# Nanobody substitutions against a Collinsella nucleotide pyrophosphohydrolase

Target, nucleotide pyrophosphohydrolase from Collinsella (possibly a single domain): MTRVKLTSVRTFPHVAPNKPQALKVLEEASETVEACKKWLLADGFQKCNAEQVPADWADAEFNDLMDEIADTIQASCNLAAALGVEDLTPYLARCEERNRHRGRYDE

Starting nanobody binder, numbered sequentially along the chain: QVQLQESGGGLVQAGGSLRLSCVASGRIDDDYLMVWFRQAPGKERKFVAAIRDDITKYAESVKGRFTISRDNAKNTVHLQMNSLKPEDTAVYYCHSYHTLTGRHYWGKGTQVTVSS

All structures and all verdicts on binding here are computed, not measured.

## p.Tyr97Trp

In the starting design, our incumbent, Tyr97 of the binder's CDR3 loop rests against target Cys48. Briefly: what does p.Tyr97Trp do to binding?

Result: It is predicted to impair it, so the incumbent stays. The variant has no reliable docked arrangement, perhaps because the larger ring fits poorly against the target helix.

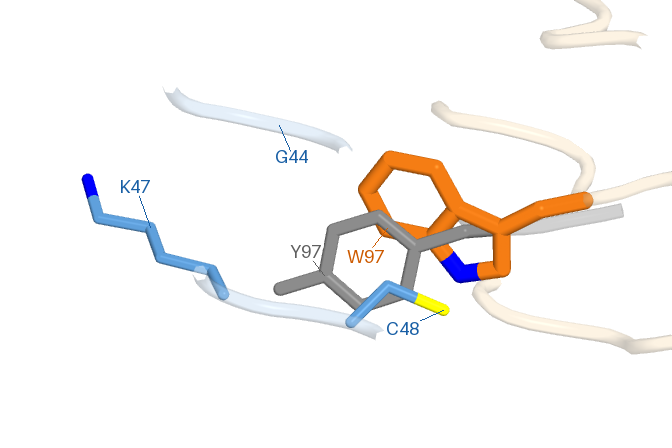
Close-up of p.Tyr97Trp with target Gly44, Lys47 and Cys48, showing the old side chain in gray, the new in orange and target residues in blue. In every panel, a dashed line is a polar contact in that particular model; a bond that most other predictions lack is treated as absent in the text.

## p.Asp53Gly, p.Ile55Met and p.Thr56Ile

In the binder's CDR2, Asp53 meets target Lys37, Ile55 lies against Lys37, Lys38 and Leu41, and Thr56 grazes Leu41. Would dropping this variant mean missing a better binder?

Result: No, drop it; predicted binding declines. Its placement is uncertain. Glycine may loosen the loop, or methionine may pack less neatly, but no substitution can be singled out.

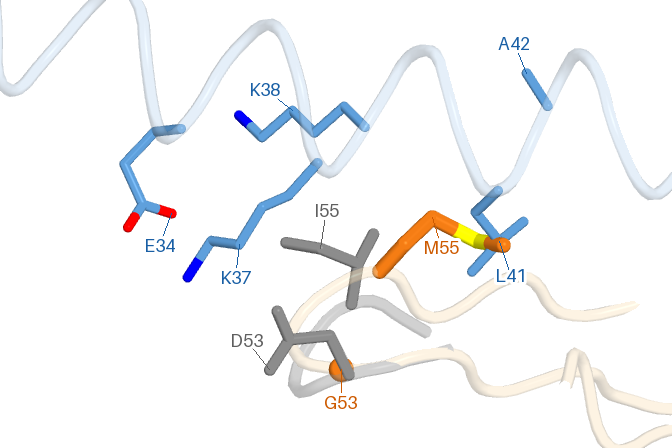
p.Ile55Met and p.Asp53Gly, laid onto the incumbent's pose, with target Glu34, Lys37, Lys38, Leu41 and Ala42.

## p.Thr56Asp

Binder Thr56 only brushes target Leu41. Is an acidic side chain here a gain or a loss?

Result: Seemingly neither; the prediction is a wash, and the incumbent stays. Aspartate keeps the same faint contact, which suggests a position on the interface's margin.

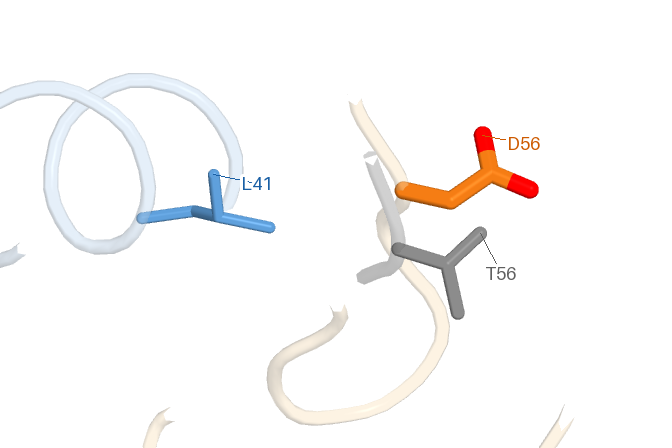
p.Thr56Asp beside target Leu41.

## p.Leu33Ile, p.Arg52Thr and p.Ile55Thr

Binder Leu33, in CDR1, covers target Gly44 and Phe45. In CDR2, Arg52 leans on target Leu40 and Leu41 and hydrogen-bonds to the Leu40 backbone, while Ile55 meets Lys37, Lys38 and Leu41. Are these substitutions a help, a hindrance or neither?

Result: A predicted hindrance, so they are discarded. No dependable complex emerges. The threonines may cover the target's leucines poorly, though the three effects cannot be separated.

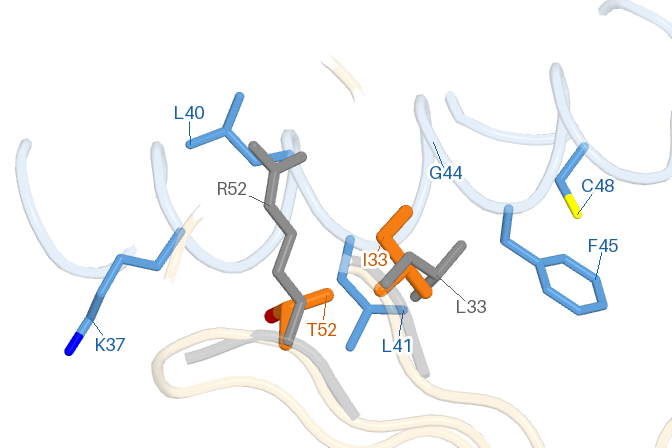
p.Leu33Ile and p.Arg52Thr, laid onto the incumbent's pose, with target Lys37, Leu40, Leu41, Gly44, Phe45 and Cys48.

## p.Val35Thr

Binder Val35, in CDR1, just reaches target Phe45. Would threonine, similar in shape but polar, hurt the binder's grip?

Result: No, it is predicted to improve it, and this variant becomes the incumbent. Thr35 touches Phe45 just as lightly, and binder Phe37 loses contact with target Asn49. The contacts do not explain the gain.

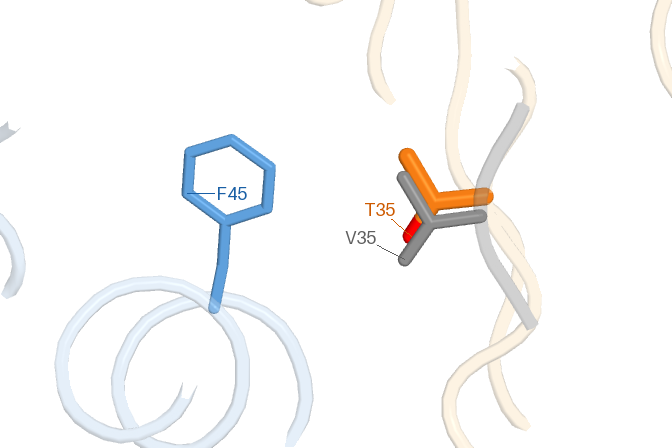
p.Val35Thr beside target Phe45.

## p.Arg52His

Binder Arg52 lies along target Leu40 and Leu41, donating a hydrogen bond to the Leu40 backbone. Would histidine be worth keeping in its place?

Result: No, predicted binding declines sharply, and arginine stays. The variant cannot be placed with confidence. A short, mostly neutral ring may be a poor stand-in for arginine's reach and charge.

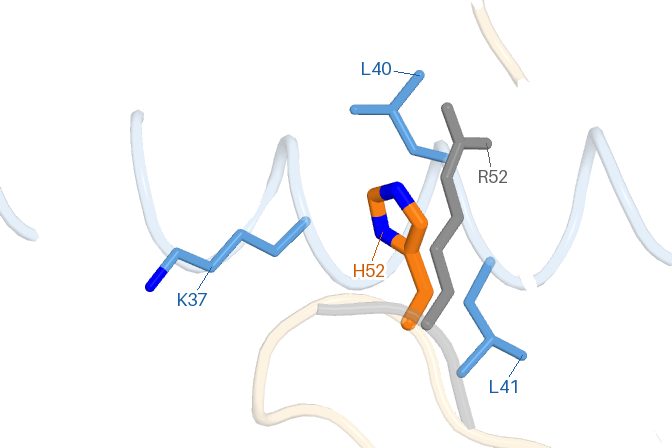
p.Arg52His with target Lys37, Leu40 and Leu41.

## p.Thr56Gln

Binder Thr56 skims target Leu41. Briefly: how does the longer glutamine affect binding?

Result: Essentially no predicted effect, so threonine remains. Gln56 also just skims Leu41. Along with the aspartate result, this suggests that the position tolerates varied polar side chains.

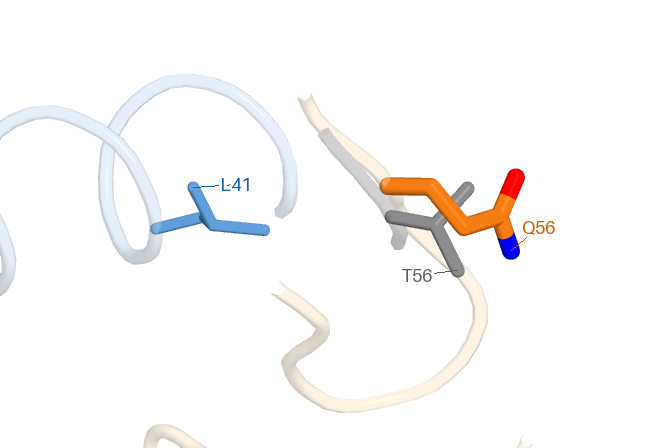
p.Thr56Gln beside target Leu41.

## p.Asp54Thr

Binder Asp54, in CDR2, forms a salt bridge with target Lys37 but also sits near the like-charged Glu34. Would passing over a neutral threonine mean missing a better binder?

Result: No, drop it; predicted binding falls steeply. No trustworthy pose is found. The attraction to Lys37 probably outweighs any repulsion from Glu34, although aspartate may also help shape the loop.

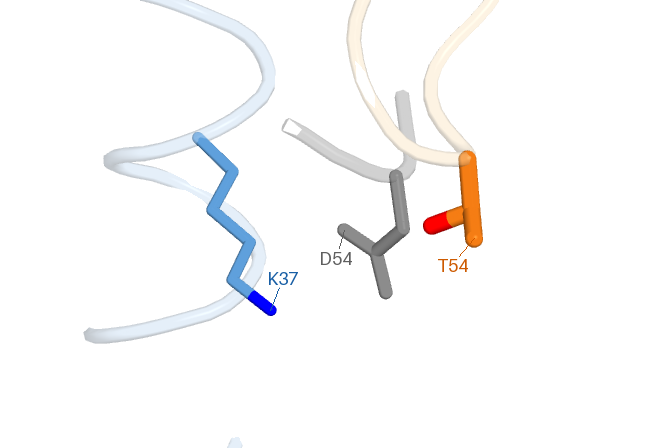
p.Asp54Thr beside target Lys37.

## p.Thr35Ile

The incumbent's Thr35 makes only glancing contact with target Phe45. Is isoleucine a gain or a loss?

Result: Seemingly a gain in predicted binding, making this the new incumbent. Ile35 packs against Phe45. Its extra carbon plausibly closes a gap in this setting, but greasiness alone cannot be the rule, since threonine outdid valine.

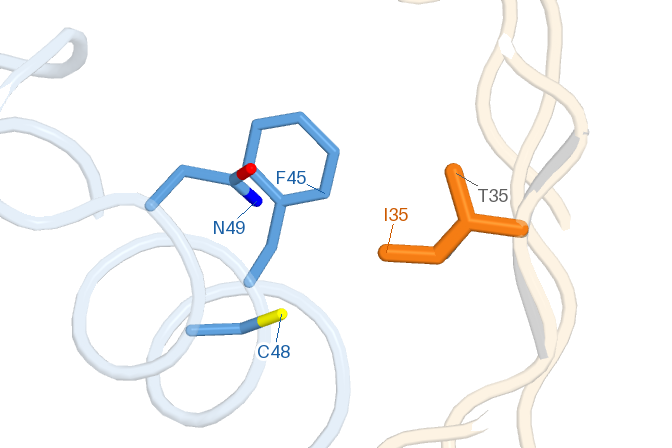
p.Thr35Ile with target Phe45, Cys48 and Asn49.

## p.Ala50Leu

Binder Ala50, in CDR2, scarcely reaches target Leu41 and Phe45. What is your verdict on leucine: a help, a hindrance or neither?

Result: A large predicted hindrance, so the incumbent stands. The model settles on no convincing complex. Leucine suits these nonpolar partners chemically, but may lack room among the present neighbors.

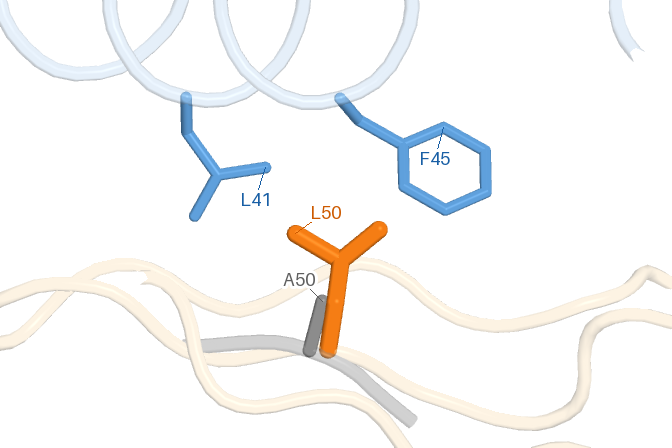
p.Ala50Leu with target Leu41 and Phe45.

## p.His104Ile

Binder His104, in CDR3, sits against target Cys48. Would isoleucine hurt the binder's grip?

Result: Yes, it is predicted to weaken binding, and the variant is set aside. Ile104 makes no consistent target contact, though binder Tyr97 gains one with target Gly44. In this background, that may not repay the lost packing on Cys48.

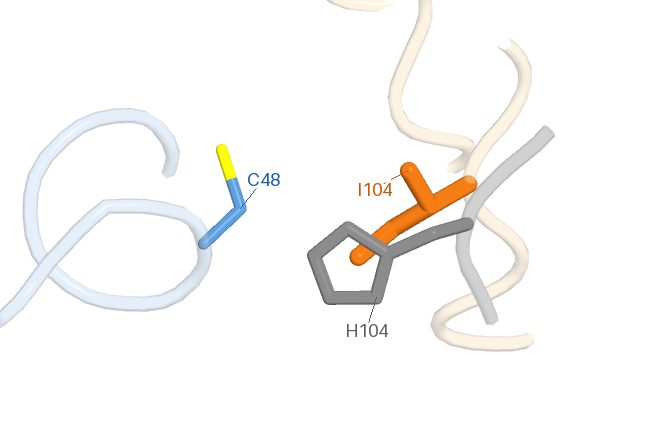
p.His104Ile beside target Cys48.

## p.Ile35Val, p.Arg52Leu and p.Ile55Asp

Binder Ile35 presses on target Phe45, Arg52 engages Leu40 and Leu41, and Ile55 covers Lys37, Lys38 and Leu41. Would this trio of substitutions be worth keeping?

Result: No, predicted binding declines greatly. Val35 merely grazes target Cys48, Leu52 keeps the packing without the backbone hydrogen bond, and Asp55 hardly reaches Lys37 and Leu41. Elsewhere, binder Leu33 leaves target Phe45 and binder Lys57 shifts from target Trp57 to Phe45, among other changes. Thinner nonpolar packing is a plausible cause, but the blame cannot be divided.

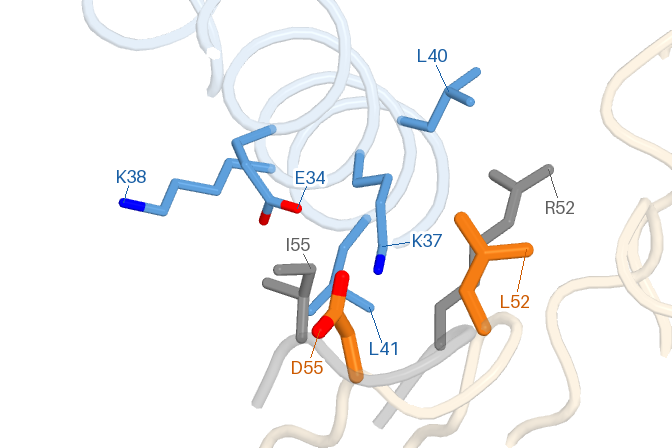
p.Arg52Leu and p.Ile55Asp with target Glu34, Lys37, Lys38, Leu40 and Leu41.

## p.Leu33Glu, p.Arg52His and p.Asp53Glu

Binder Leu33 lies over target Gly44 and Phe45, Arg52 holds Leu40 and Leu41, and Asp53 meets Lys37. Briefly: what do these substitutions do to binding?

Result: They are predicted to impair it severely and are discarded. The docking is unreliable. Since p.Arg52His alone caused a large drop, it may suffice here, leaving the glutamates' effects unknown.

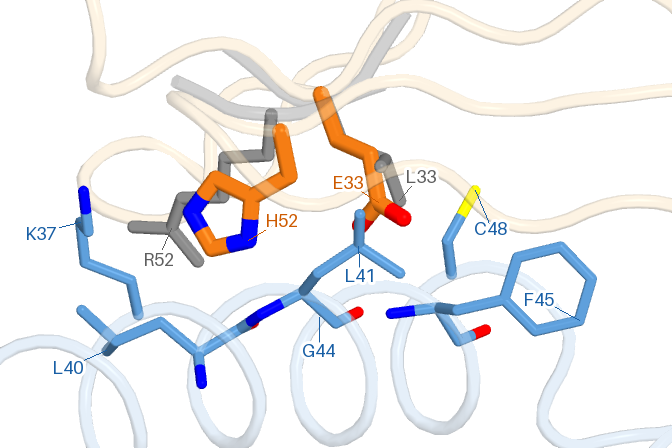
p.Arg52His and p.Leu33Glu, laid onto the incumbent's pose, with target Lys37, Leu40, Leu41, Gly44, Phe45 and Cys48.

## p.Ile35Val, p.Arg52Met and p.Ile55Asp

Binder Ile35 contacts target Phe45, Arg52 spans Leu40 and Leu41, and Ile55 rests on Lys37, Lys38 and Leu41. With flexible methionine at position 52, would dropping this variant mean missing a better binder?

Result: No, drop it; predicted binding is far weaker. No credible pose appears. Methionine does no evident good where leucine was tried, and the shared p.Ile35Val and p.Ile55Asp may contribute to both losses.

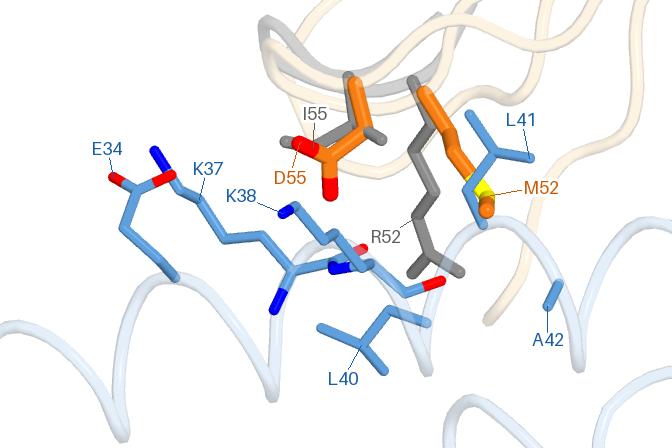
p.Arg52Met and p.Ile55Asp, laid onto the incumbent's pose, with target Glu34, Lys37, Lys38, Leu40, Leu41 and Ala42.

## p.Ala50Leu, p.Asp53Tyr and p.Lys57Arg

In the binder's CDR2, Ala50 grazes target Leu41 and Phe45, and Asp53 meets Lys37. Binder Lys57 lies against target Leu41 and Trp57 and forms a salt bridge with Glu61. Is this variant a gain or a loss?

Result: Seemingly a gain in predicted binding, and all three substitutions join the incumbent. Leu50 fills in against Leu41 and Phe45, and Tyr53 lies on Lys37 and Leu40. Binder Arg57 keeps the salt bridge and the packing on target Trp57, gives up Leu41, and hydrogen-bonds to the Trp57 backbone. Elsewhere, binder Leu33 reaches Leu41, binder Phe37 and Arg45 engage target Gln52, and Arg52 lets go of Leu40.

Leu50 did badly alone, so its value evidently depends on its companions. Perhaps the side chain at binder position 57 makes room by leaving Leu41, but no variant tests this.

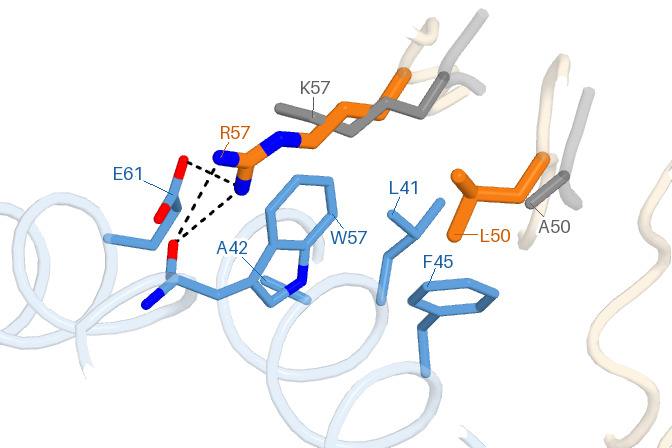
p.Lys57Arg and p.Ala50Leu with target Leu41, Ala42, Phe45, Trp57 and Glu61.

## p.Ile35Thr, p.Ile55Val and p.His104Ile

Binder Ile35 sits against target Phe45, Ile55 against Lys37, Lys38 and Leu41, and His104 against Cys48. Are these substitutions a help, a hindrance or neither?

Result: A predicted help, and the variant becomes the incumbent. Thr35 and Val55 keep their predecessors' partners, while Ile104 only brushes Cys48. Binder Leu33 and Tyr97 gain target Gly44, and binder Phe37 gains Phe45. Meanwhile, binder Phe47 leaves target Val53 and Arg52 leaves Leu41.

Smaller side chains may let the remodeled surface settle closer. No single substitution earns the credit, especially as isoleucine earlier outdid threonine at position 35 and p.His104Ile alone was a loss.

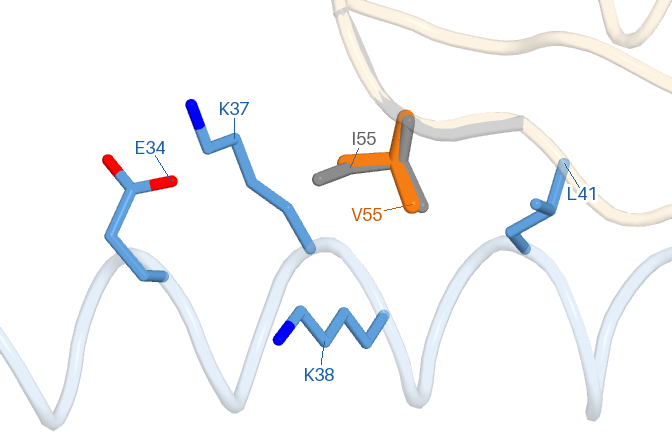
p.Ile55Val with target Glu34, Lys37, Lys38 and Leu41.

## What this target wants from a binder

The best design overall carries p.Val35Thr, p.Ala50Leu, p.Asp53Tyr, p.Ile55Val, p.Lys57Arg and p.His104Ile. It is predicted to bind far better than the start, with a confidently modeled interface.

Final sequence: QVQLQESGGGLVQAGGSLRLSCVASGRIDDDYLMTWFRQAPGKERKFVALIRYDVTRYAESVKGRFTISRDNAKNTVHLQMNSLKPEDTAVYYCHSYHTLTGRIYWGKGTQVTVSS

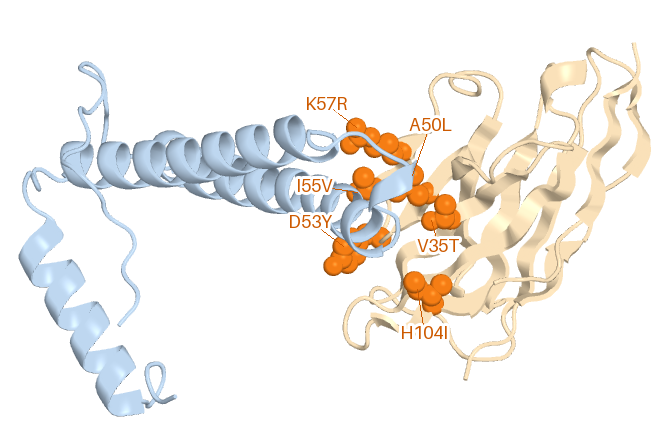
The whole final complex, with the target in pale blue, the binder in pale orange and side chains that differ from the start as orange spheres.

The predictions favor close-fitting, largely nonpolar cover for the target's helical patch around Leu41, Gly44, Phe45 and Cys48. Binder Leu33, Leu50 and Tyr97 supply it, with framework Phe37 and Phe47 and a small branched residue at position 35. Valine or isoleucine suits binder position 55, against Leu41 and presumably the hydrocarbon stems of Lys37 and Lys38, and Tyr53 extends the cover to Leu40.

Around this patch, the predictions favor complementary charge: binder Asp54 for target Lys37, and a long basic side chain at binder position 57 for target Glu61. Backbone hydrogen bonds also link binder Arg45 and Phe47 to target Gln52. Binder position 56 tolerates polar replacements without predicted gain.

The predictions disfavor tryptophan at binder position 97, threonine at 54 and histidine at 52. Every variant replacing Arg52 fares worse, although its final lack of packing or hydrogen bonding with the target leaves its role unclear. Polar residues at position 55 also look risky, but appear only in combinations. Leu50 and Ile104 are each predicted to weaken binding when introduced alone, so the predictions support them only in company like that of the final design.